The starting design is a nanobody with no reliably predicted position on its target, a rhodanese domain-containing protein from Entomoplasmataceae. All structures and binding effects here are computed rather than measured.

Target sequence: MNNYEISKNEFYKLVDEGYIVIDVRSIGEDEMTGLSYKDSHNIPYPGVIKNAERLFPNKNEKMIIVCNYGSRSGLTAKTYRQMGYSNVFVLHGGLYGLK

Starting nanobody: EVQLVESGGGVVQPGGSLRLSCAASGFRFVLYPMHWVRQAPGKGPEWVSSISLVGDKILYADSVKGRFTISRDNSKNTLYLQMNSLRPEDTALYYCARTKKSGFIVYNSLEYFDYSSQGTLVTVSS

Modelled complex:
């Protein structure tokens, strides 16, 4: 079903290829969970969707969307693809999937 | 290489206006909150204003509220400061700065900035 959902190994490969990591969790969730990806950019859901075209005017922007388990990030990636962002992926299992 | 290059400074009479620009390169501008800082002669740096990634959150120092307007154009990688109703006490070296961390958090403290421009002098005098 999810041709844009990627594994842990694919995540690291795409980061090496220059994909940026967008953490859509609320501010402070990294402290609460003890989980973060150090090179991520925290742009919380749902503002990340509401402001998509202002944040990312280039529809070819290479992005991986993460949250804790994949729920908010999955919705974000799905919506971004519907808007025409064709290089957007979501990390399967979220940040807990990187353990 | 991160670069911030400002322009628009000069000499203006009290009550006048100036518009400062800060052109950014070497990083993904839209992913960082941005700031204006000033340093008056003989004084330490003073935070002036900050703007979030898309401009939905903006902060001003009390001394400039209602007179200064920060803005950004993410398609041009450029930060702006419109300064109206200028006073002699606004005389300072003005520079722009980037936050150490990307994201939605907007800081009003100099300790959170990692890069700044060299500055442009604004002189407000009769």
């Amino acid at each position: 079903m999810n041709n844009y959902e990627i594994s842990k190994n694919e995540f690291y490969k795409l980061v090496d290829e220059g994909y940026i990591v967008i953490d859509v969790r609320s501010i402070g969730e990294d402290e609460m969970t003890g989980l973060s990806y150090k090179d991520s950019h925290n742009i919380p859901y749902p503002g990340v969707i509401k402001n998509a075209e202002r944040l990312f005017p280039n529809k070819n922007e290479k992005m991986i969307i993460v949250c804790n388990y994949g729920s908010r990030s999955g919705l974000t990636a799905k919506t971004y693809r519907q808007m025409g962002y064709s290089n957007v992926f979501v990390l399967h299992g979220g940040l807990y999937g990187l353990k | 290489e991160v670069q911030l290059v400002e322009s628009g400074g000069g000499v203006v009479q009290p009550g006048g206006s100036l518009r400062l620009s800060c052109a950014a390169s070497g990083f993904r501008f839209v992913l960082y909150p941005m700031h204006w800082v000033r340093q008056a002669p003989g004084k330490g740096p003073e935070w002036v204003s900050s703007i979030s990634l898309v401009g939905d959150k903006i902060l001003y120092a009390d001394s400039v509220k209602g007179r200064f307007t920060i803005s950004r154009d993410n398609s041009k990688n450029t930060l702006y400061l419109q300064m109206n109703s200028l006073r002699p006490e606004d005389t300072a070296l003005y520079y722009c700065a980037r936050t150490k961390k990307s994201g939605f958090i907007v800081y009003n403290s100099l300790e959170y900035f990692d890069y700044s421009s060299q500055g442009t002098l604004v002189t407000v005098s009769s």

Numbering runs sequentially along each chain, without an antibody scheme. Replacements are always in the binder, and each round is compared with the parent, the best design so far.

## Round 1

Problem: What does R28I/L53F/V54P do in the first and second binding loops, CDR1 and CDR2?

Solution: It is predicted to impair binding. It removes a charge, adds an aromatic ring and constrains the backbone, but neither design docks clearly enough to show what matters.

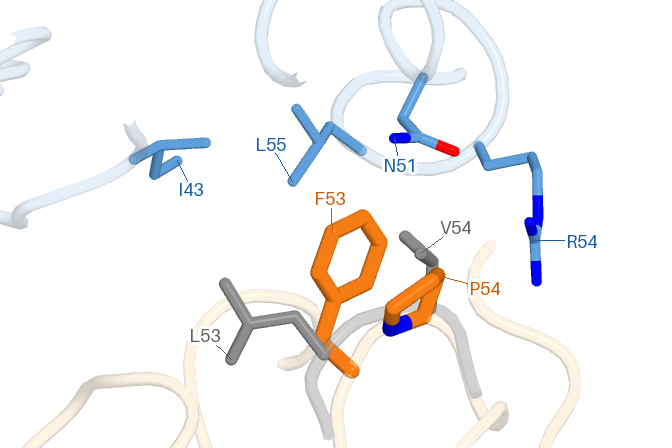
V54P and L53F near target I43, N51, R54 and L55, with old side chains gray, new ones orange and target residues blue. In every panel, a dashed line is a polar contact in that particular model; the text counts only contacts that most of the models share.

## Round 2

Problem: How does V30W/L31F/L53K fare, with aromatics in CDR1 and a positive charge in CDR2?

Solution: The calculation disfavors it. The nanobody's placement stays uncertain, so no contact explains the result.

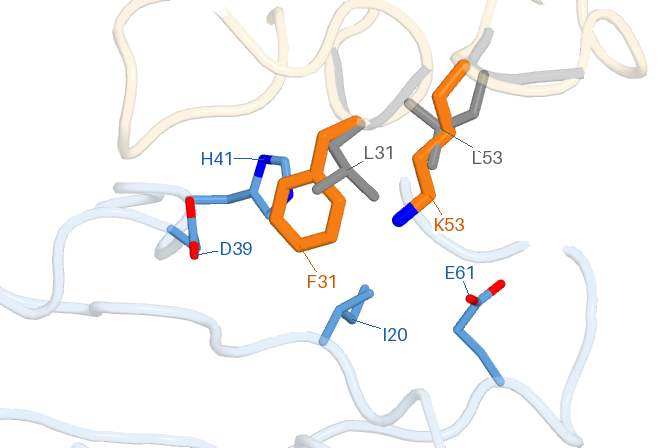
L31F and L53K near target I20, D39, H41 and E61, with the old binder overlaid on the new pose.

## Round 3

Problem: What about L31T/S102N, placing polar side chains in CDR1 and CDR3?

Solution: This pair is predicted to impair binding. Threonine and asparagine can both form hydrogen bonds, but no dependable interface emerges in which to judge them.

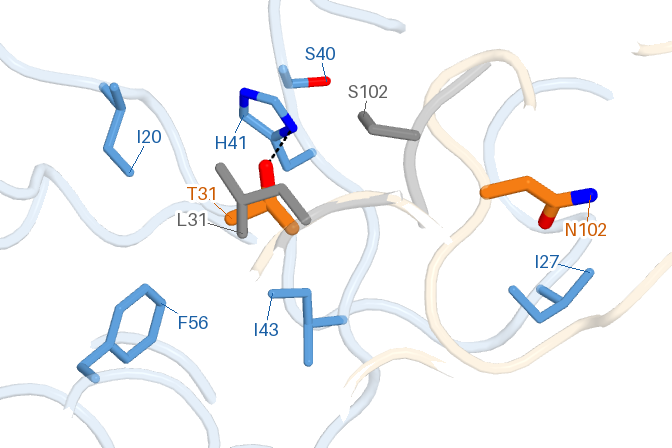
L31T and S102N near target S40, H41, I43 and F56.

## Round 4

Problem: What follows from L31R/L53I/V54I, a charge in CDR1 and conservative replacements in CDR2?

Solution: It is disfavored by the calculation. Without a settled pose the cause is unclear, and the starting design remains the parent.

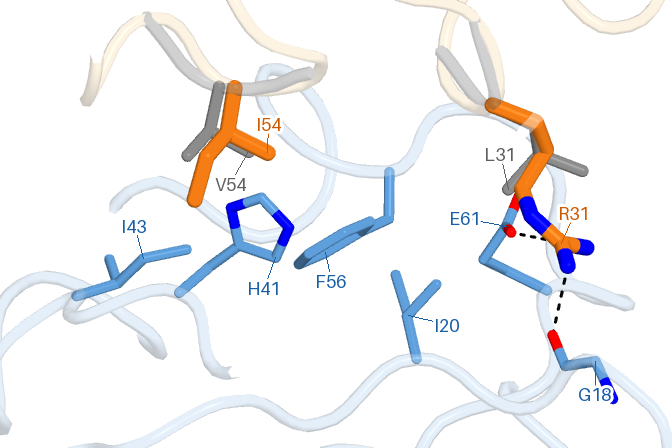
L31R and V54I near target I20, H41, I43 and F56, with the old binder overlaid on the new pose.

## Round 5

Problem: Does reshaping two hydrophobic side chains with L31M/I105L matter?

Solution: It is predicted to improve binding and becomes the parent. A defined pose appears, with binder M31 against target H41, I43 and F56, and binder L105 against I27 in a target loop. Both plausibly suit these largely nonpolar surfaces, though neither can take the credit alone.

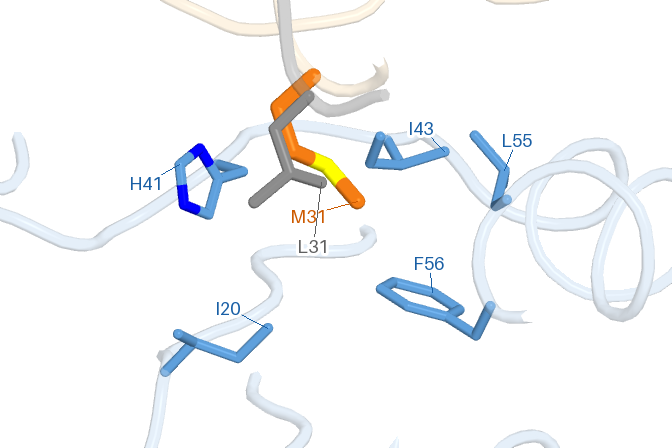
L31M among target I20, H41, I43, L55 and F56.

## Round 6

Problem: What if M31L/F104G/L105I reverses those replacements and removes a CDR3 ring?

Solution: Predicted binding is about the same, and the parent stays. Binder L31 keeps target H41 and F56 but loses I43, while I105 still meets target I27. G104 gives up packing against target P44 yet retains the backbone hydrogen bond to N42, which needs no side chain. Elsewhere, binder V54 loses its backbone hydrogen bond to target R54.

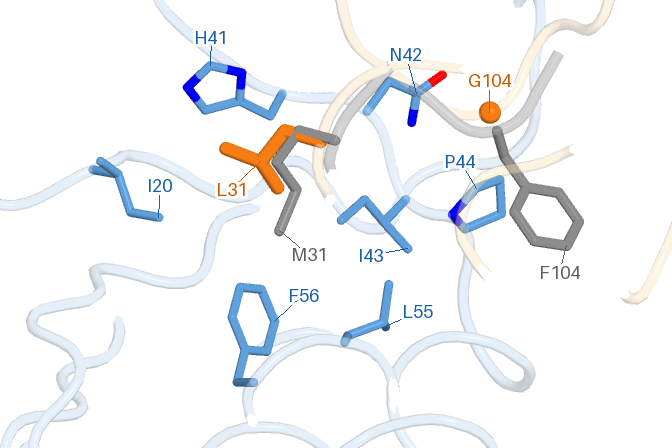
M31L and F104G near target H41, N42, I43, P44 and F56.

## Round 7

Problem: How does CDR3 respond to the isoleucines of S102I/L105I?

Solution: The calculation disfavors them, and the pose becomes uncertain. The parent's S102 hydrogen-bonds to target H41 and the backbone of S40, which an isoleucine side chain cannot do. That is a likely cost, although L105I may contribute.

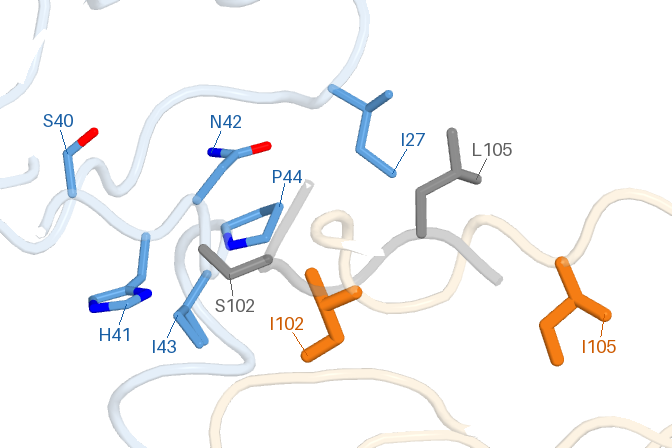
S102I and L105I near target I27, S40 and H41, with the variant overlaid on the parent's pose.

## Round 8

Problem: What do the lysines of R28K/L53K/V54K do?

Solution: They are predicted to impair binding greatly, leaving no reliable pose. In the parent, L53 rests against target I43 and L55, and V54 against the target's helical N51, R54 and L55. Burying positive charges here, beside an arginine, is probably costly. R28K keeps its charge and seems the milder change.

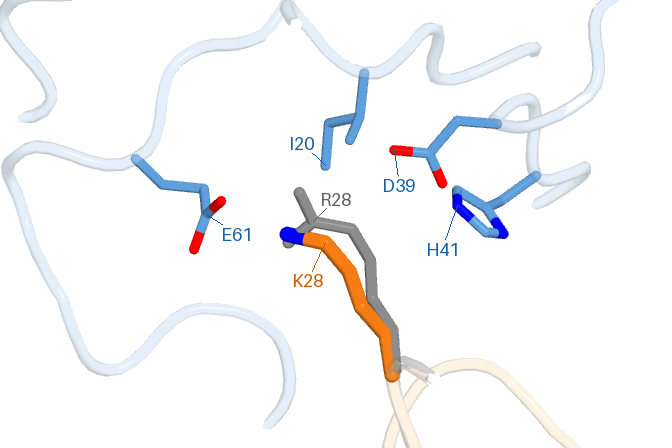
R28K near target I20, D39, H41 and E61, with the variant overlaid on the parent's pose.

## Round 9

Problem: How does V54E/S102I/L105W fare across CDR2 and CDR3?

Solution: It is strongly disfavored by the calculation, and docking becomes ambiguous. Glutamate charges a packing site, isoleucine removes serine's hydroxyl, and tryptophan may crowd target I27. Any of these could contribute.

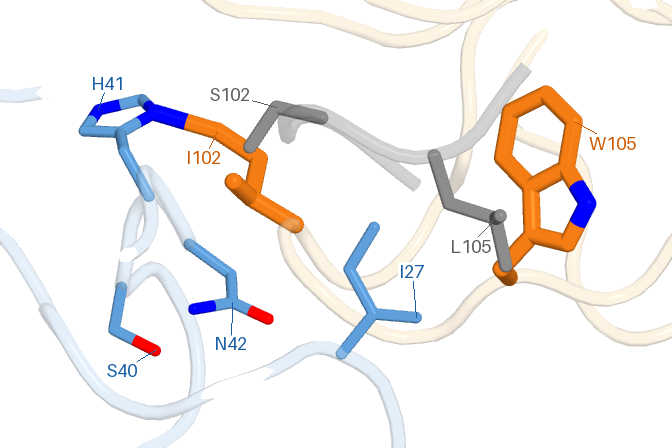
S102I and L105W near target I27, S40, H41 and N42.

## Round 10

Problem: What happens when R28E/G103D/Y107F adds negative charge?

Solution: It is predicted to impair binding severely, with no clear pose. The parent's R28 lies against target I20 and forms salt bridges with D39 and E61, which would probably repel glutamate. Binder G103 only grazes target N42, but aspartate might not fit there. Binder Y107 has no lasting contact to lose.

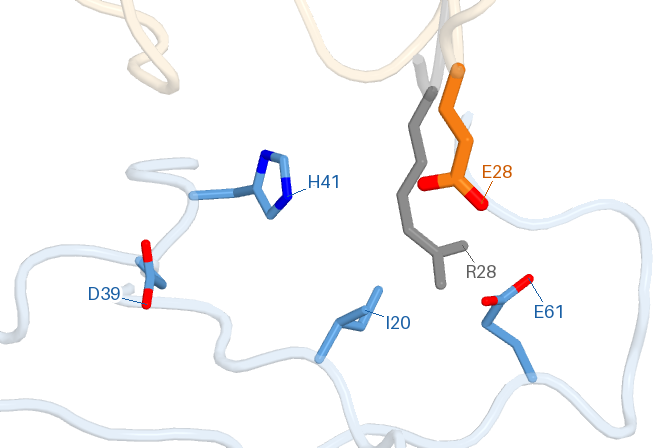
R28E near target I20, D39, H41 and E61.

## Round 11

Problem: What comes of V30P/L105G, which restricts CDR1 and trims CDR3?

Solution: The calculation is essentially indifferent, so the parent is kept. Binder V30's packing against target L55 dwindles to a light touch with proline, and G105 loses target I27. Binder M31 now reaches L55, which may compensate.

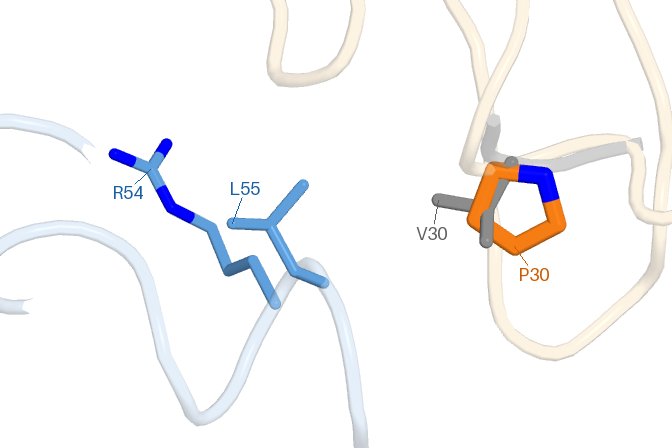
V30P beside target R54 and L55.

## Round 12

Problem: What is the effect of V54D/Y107W?

Solution: The calculation strongly disfavors it, and the pose is no longer dependable. Aspartate might seem a partner for target R54, but valine's nonpolar packing against the helix may matter more. The larger ring at binder 107 could also interfere.

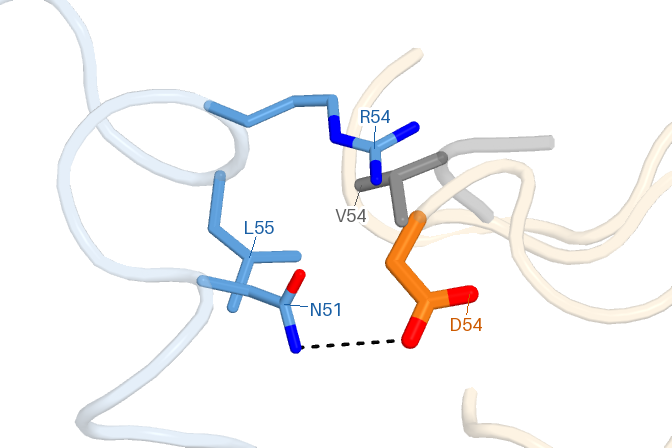
V54D beside target N51, R54 and L55.

## Round 13

Problem: How do the large aromatics of V30W/V54Y/L105W fare?

Solution: They are predicted to impair binding sharply. The smaller originals fit against the target helix around L55 and against target I27, whereas the variant finds no convincing placement. Crowding is a reasonable guess.

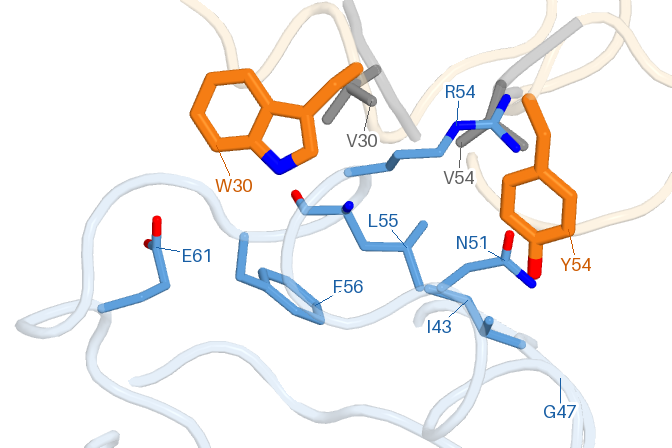
V54Y and V30W near target N51, R54, L55 and F56.

## Round 14

Problem: What does R28K/M31L/F104S do at positions already varied?

Solution: It is predicted to improve binding greatly and becomes the parent. Binder K28 keeps the salt bridge to target E61 but loses D39 and I20. L31 holds target H41 and F56 without I43, and S104 keeps the backbone bond to target N42 while leaving P44. These reduced contacts do not explain the gain, and no replacement is tested alone.

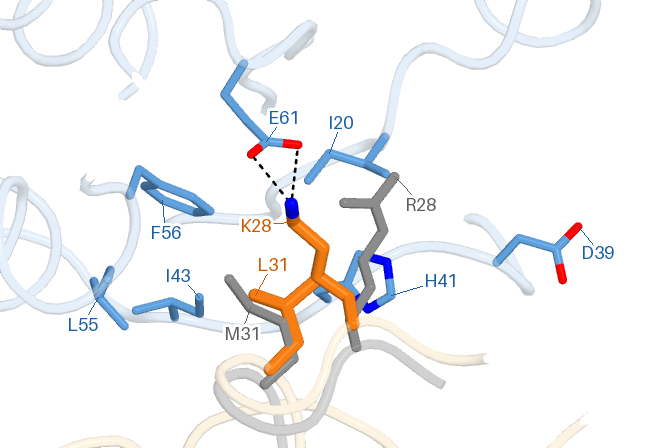
M31L and R28K near target I20, D39, H41, F56 and E61.

## Round 15

Problem: What if L31F/V54I/S104A adds nonpolar surface?

Solution: It is strongly disfavored by the calculation. Binder F31 adds target I20 and I22 to its neighbors, I54 keeps the helix contacts and makes a backbone hydrogen bond to target R54, and A104 reaches target I27 while holding N42. The contacts leave the loss unexplained: touching more of the target need not mean a better fit.

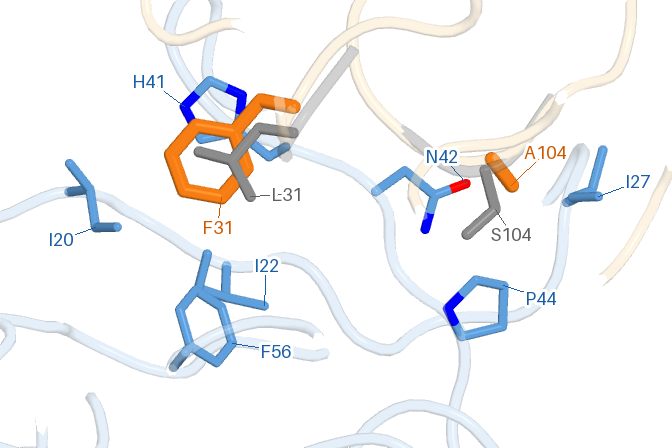
L31F and S104A near target I20, I22, I27, H41, N42 and F56.

## Round 16

Problem: How does V30Y/V54W/G103S, enlarging a residue in each loop, turn out?

Solution: It is predicted to impair binding heavily, and the placement becomes unreliable. As in round 13, rings replace both valines that meet target L55, suggesting limited room. Serine may also restrict the binder loop beside target N42.

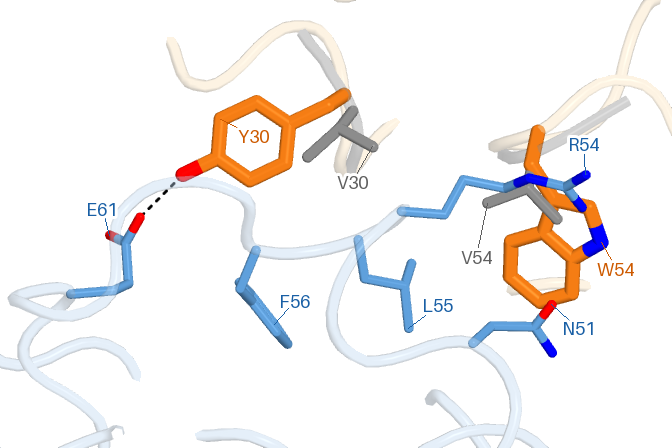
V54W and V30Y near target N51, R54, L55 and F56.

## Round 17

Problem: What happens when K28F/K57T/N108T removes two positive charges?

Solution: The calculation favors it, and all three replacements are kept. Binder F28 trades the salt bridge with target E61 for packing against I20, F56 and E61, a partly hydrophobic patch that plausibly suits a ring. Binder positions 57 and 108 make no persistent target contact before or after, but could contribute indirectly.

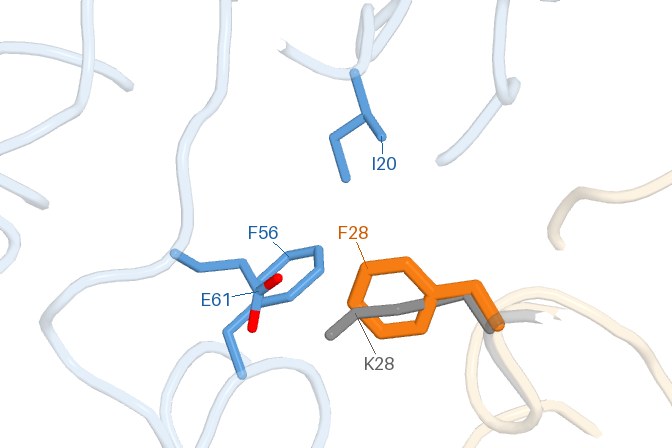
K28F against target I20, F56 and E61.

## What the target wants

The round 17 design is the best overall, carrying R28F/K57T/F104S/I105L/N108T relative to the start. Its predicted binding is far better, and its interface is modelled with moderate confidence.

Final nanobody: EVQLVESGGGVVQPGGSLRLSCAASGFFFVLYPMHWVRQAPGKGPEWVSSISLVGDTILYADSVKGRFTISRDNSKNTLYLQMNSLRPEDTALYYCARTKKSGSLVYTSLEYFDYSSQGTLVTVSS

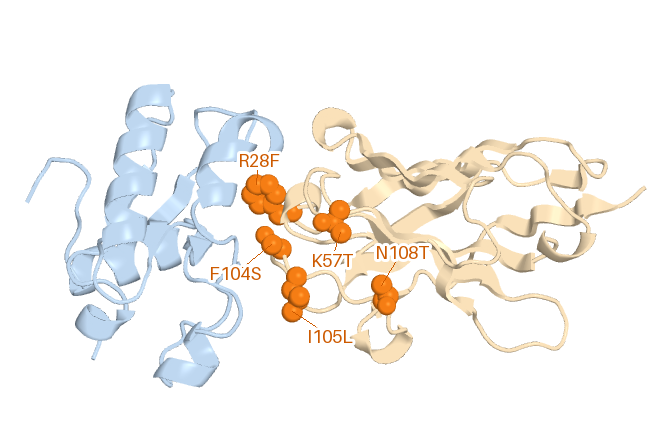
The final complex, with the target pale blue, the binder pale orange and side chains that differ from the start as orange spheres.

The predictions favor modestly sized hydrophobic side chains in CDR1 and CDR2. Binder V30, L53 and V54 gather around target L55, while L31 meets target H41 and F56, where methionine also fits. Binder position 28 accepts a positive charge paired with target E61, although the best design has phenylalanine there, reaching I20 and F56.

In CDR3, they favor a small polar S102 hydrogen-bonded to target H41 and a backbone bond from position 104, serine in the best design, to target N42. Binder L105 covers target I27, though that contact appears dispensable in one combination.

The calculation disfavors combinations that put charges at binder 53 or 54, large rings at 30, 31, 54 or 105, acids at 28 and 103, or isoleucine at 102. Because these replacements all come in groups, each position's preference remains an inference.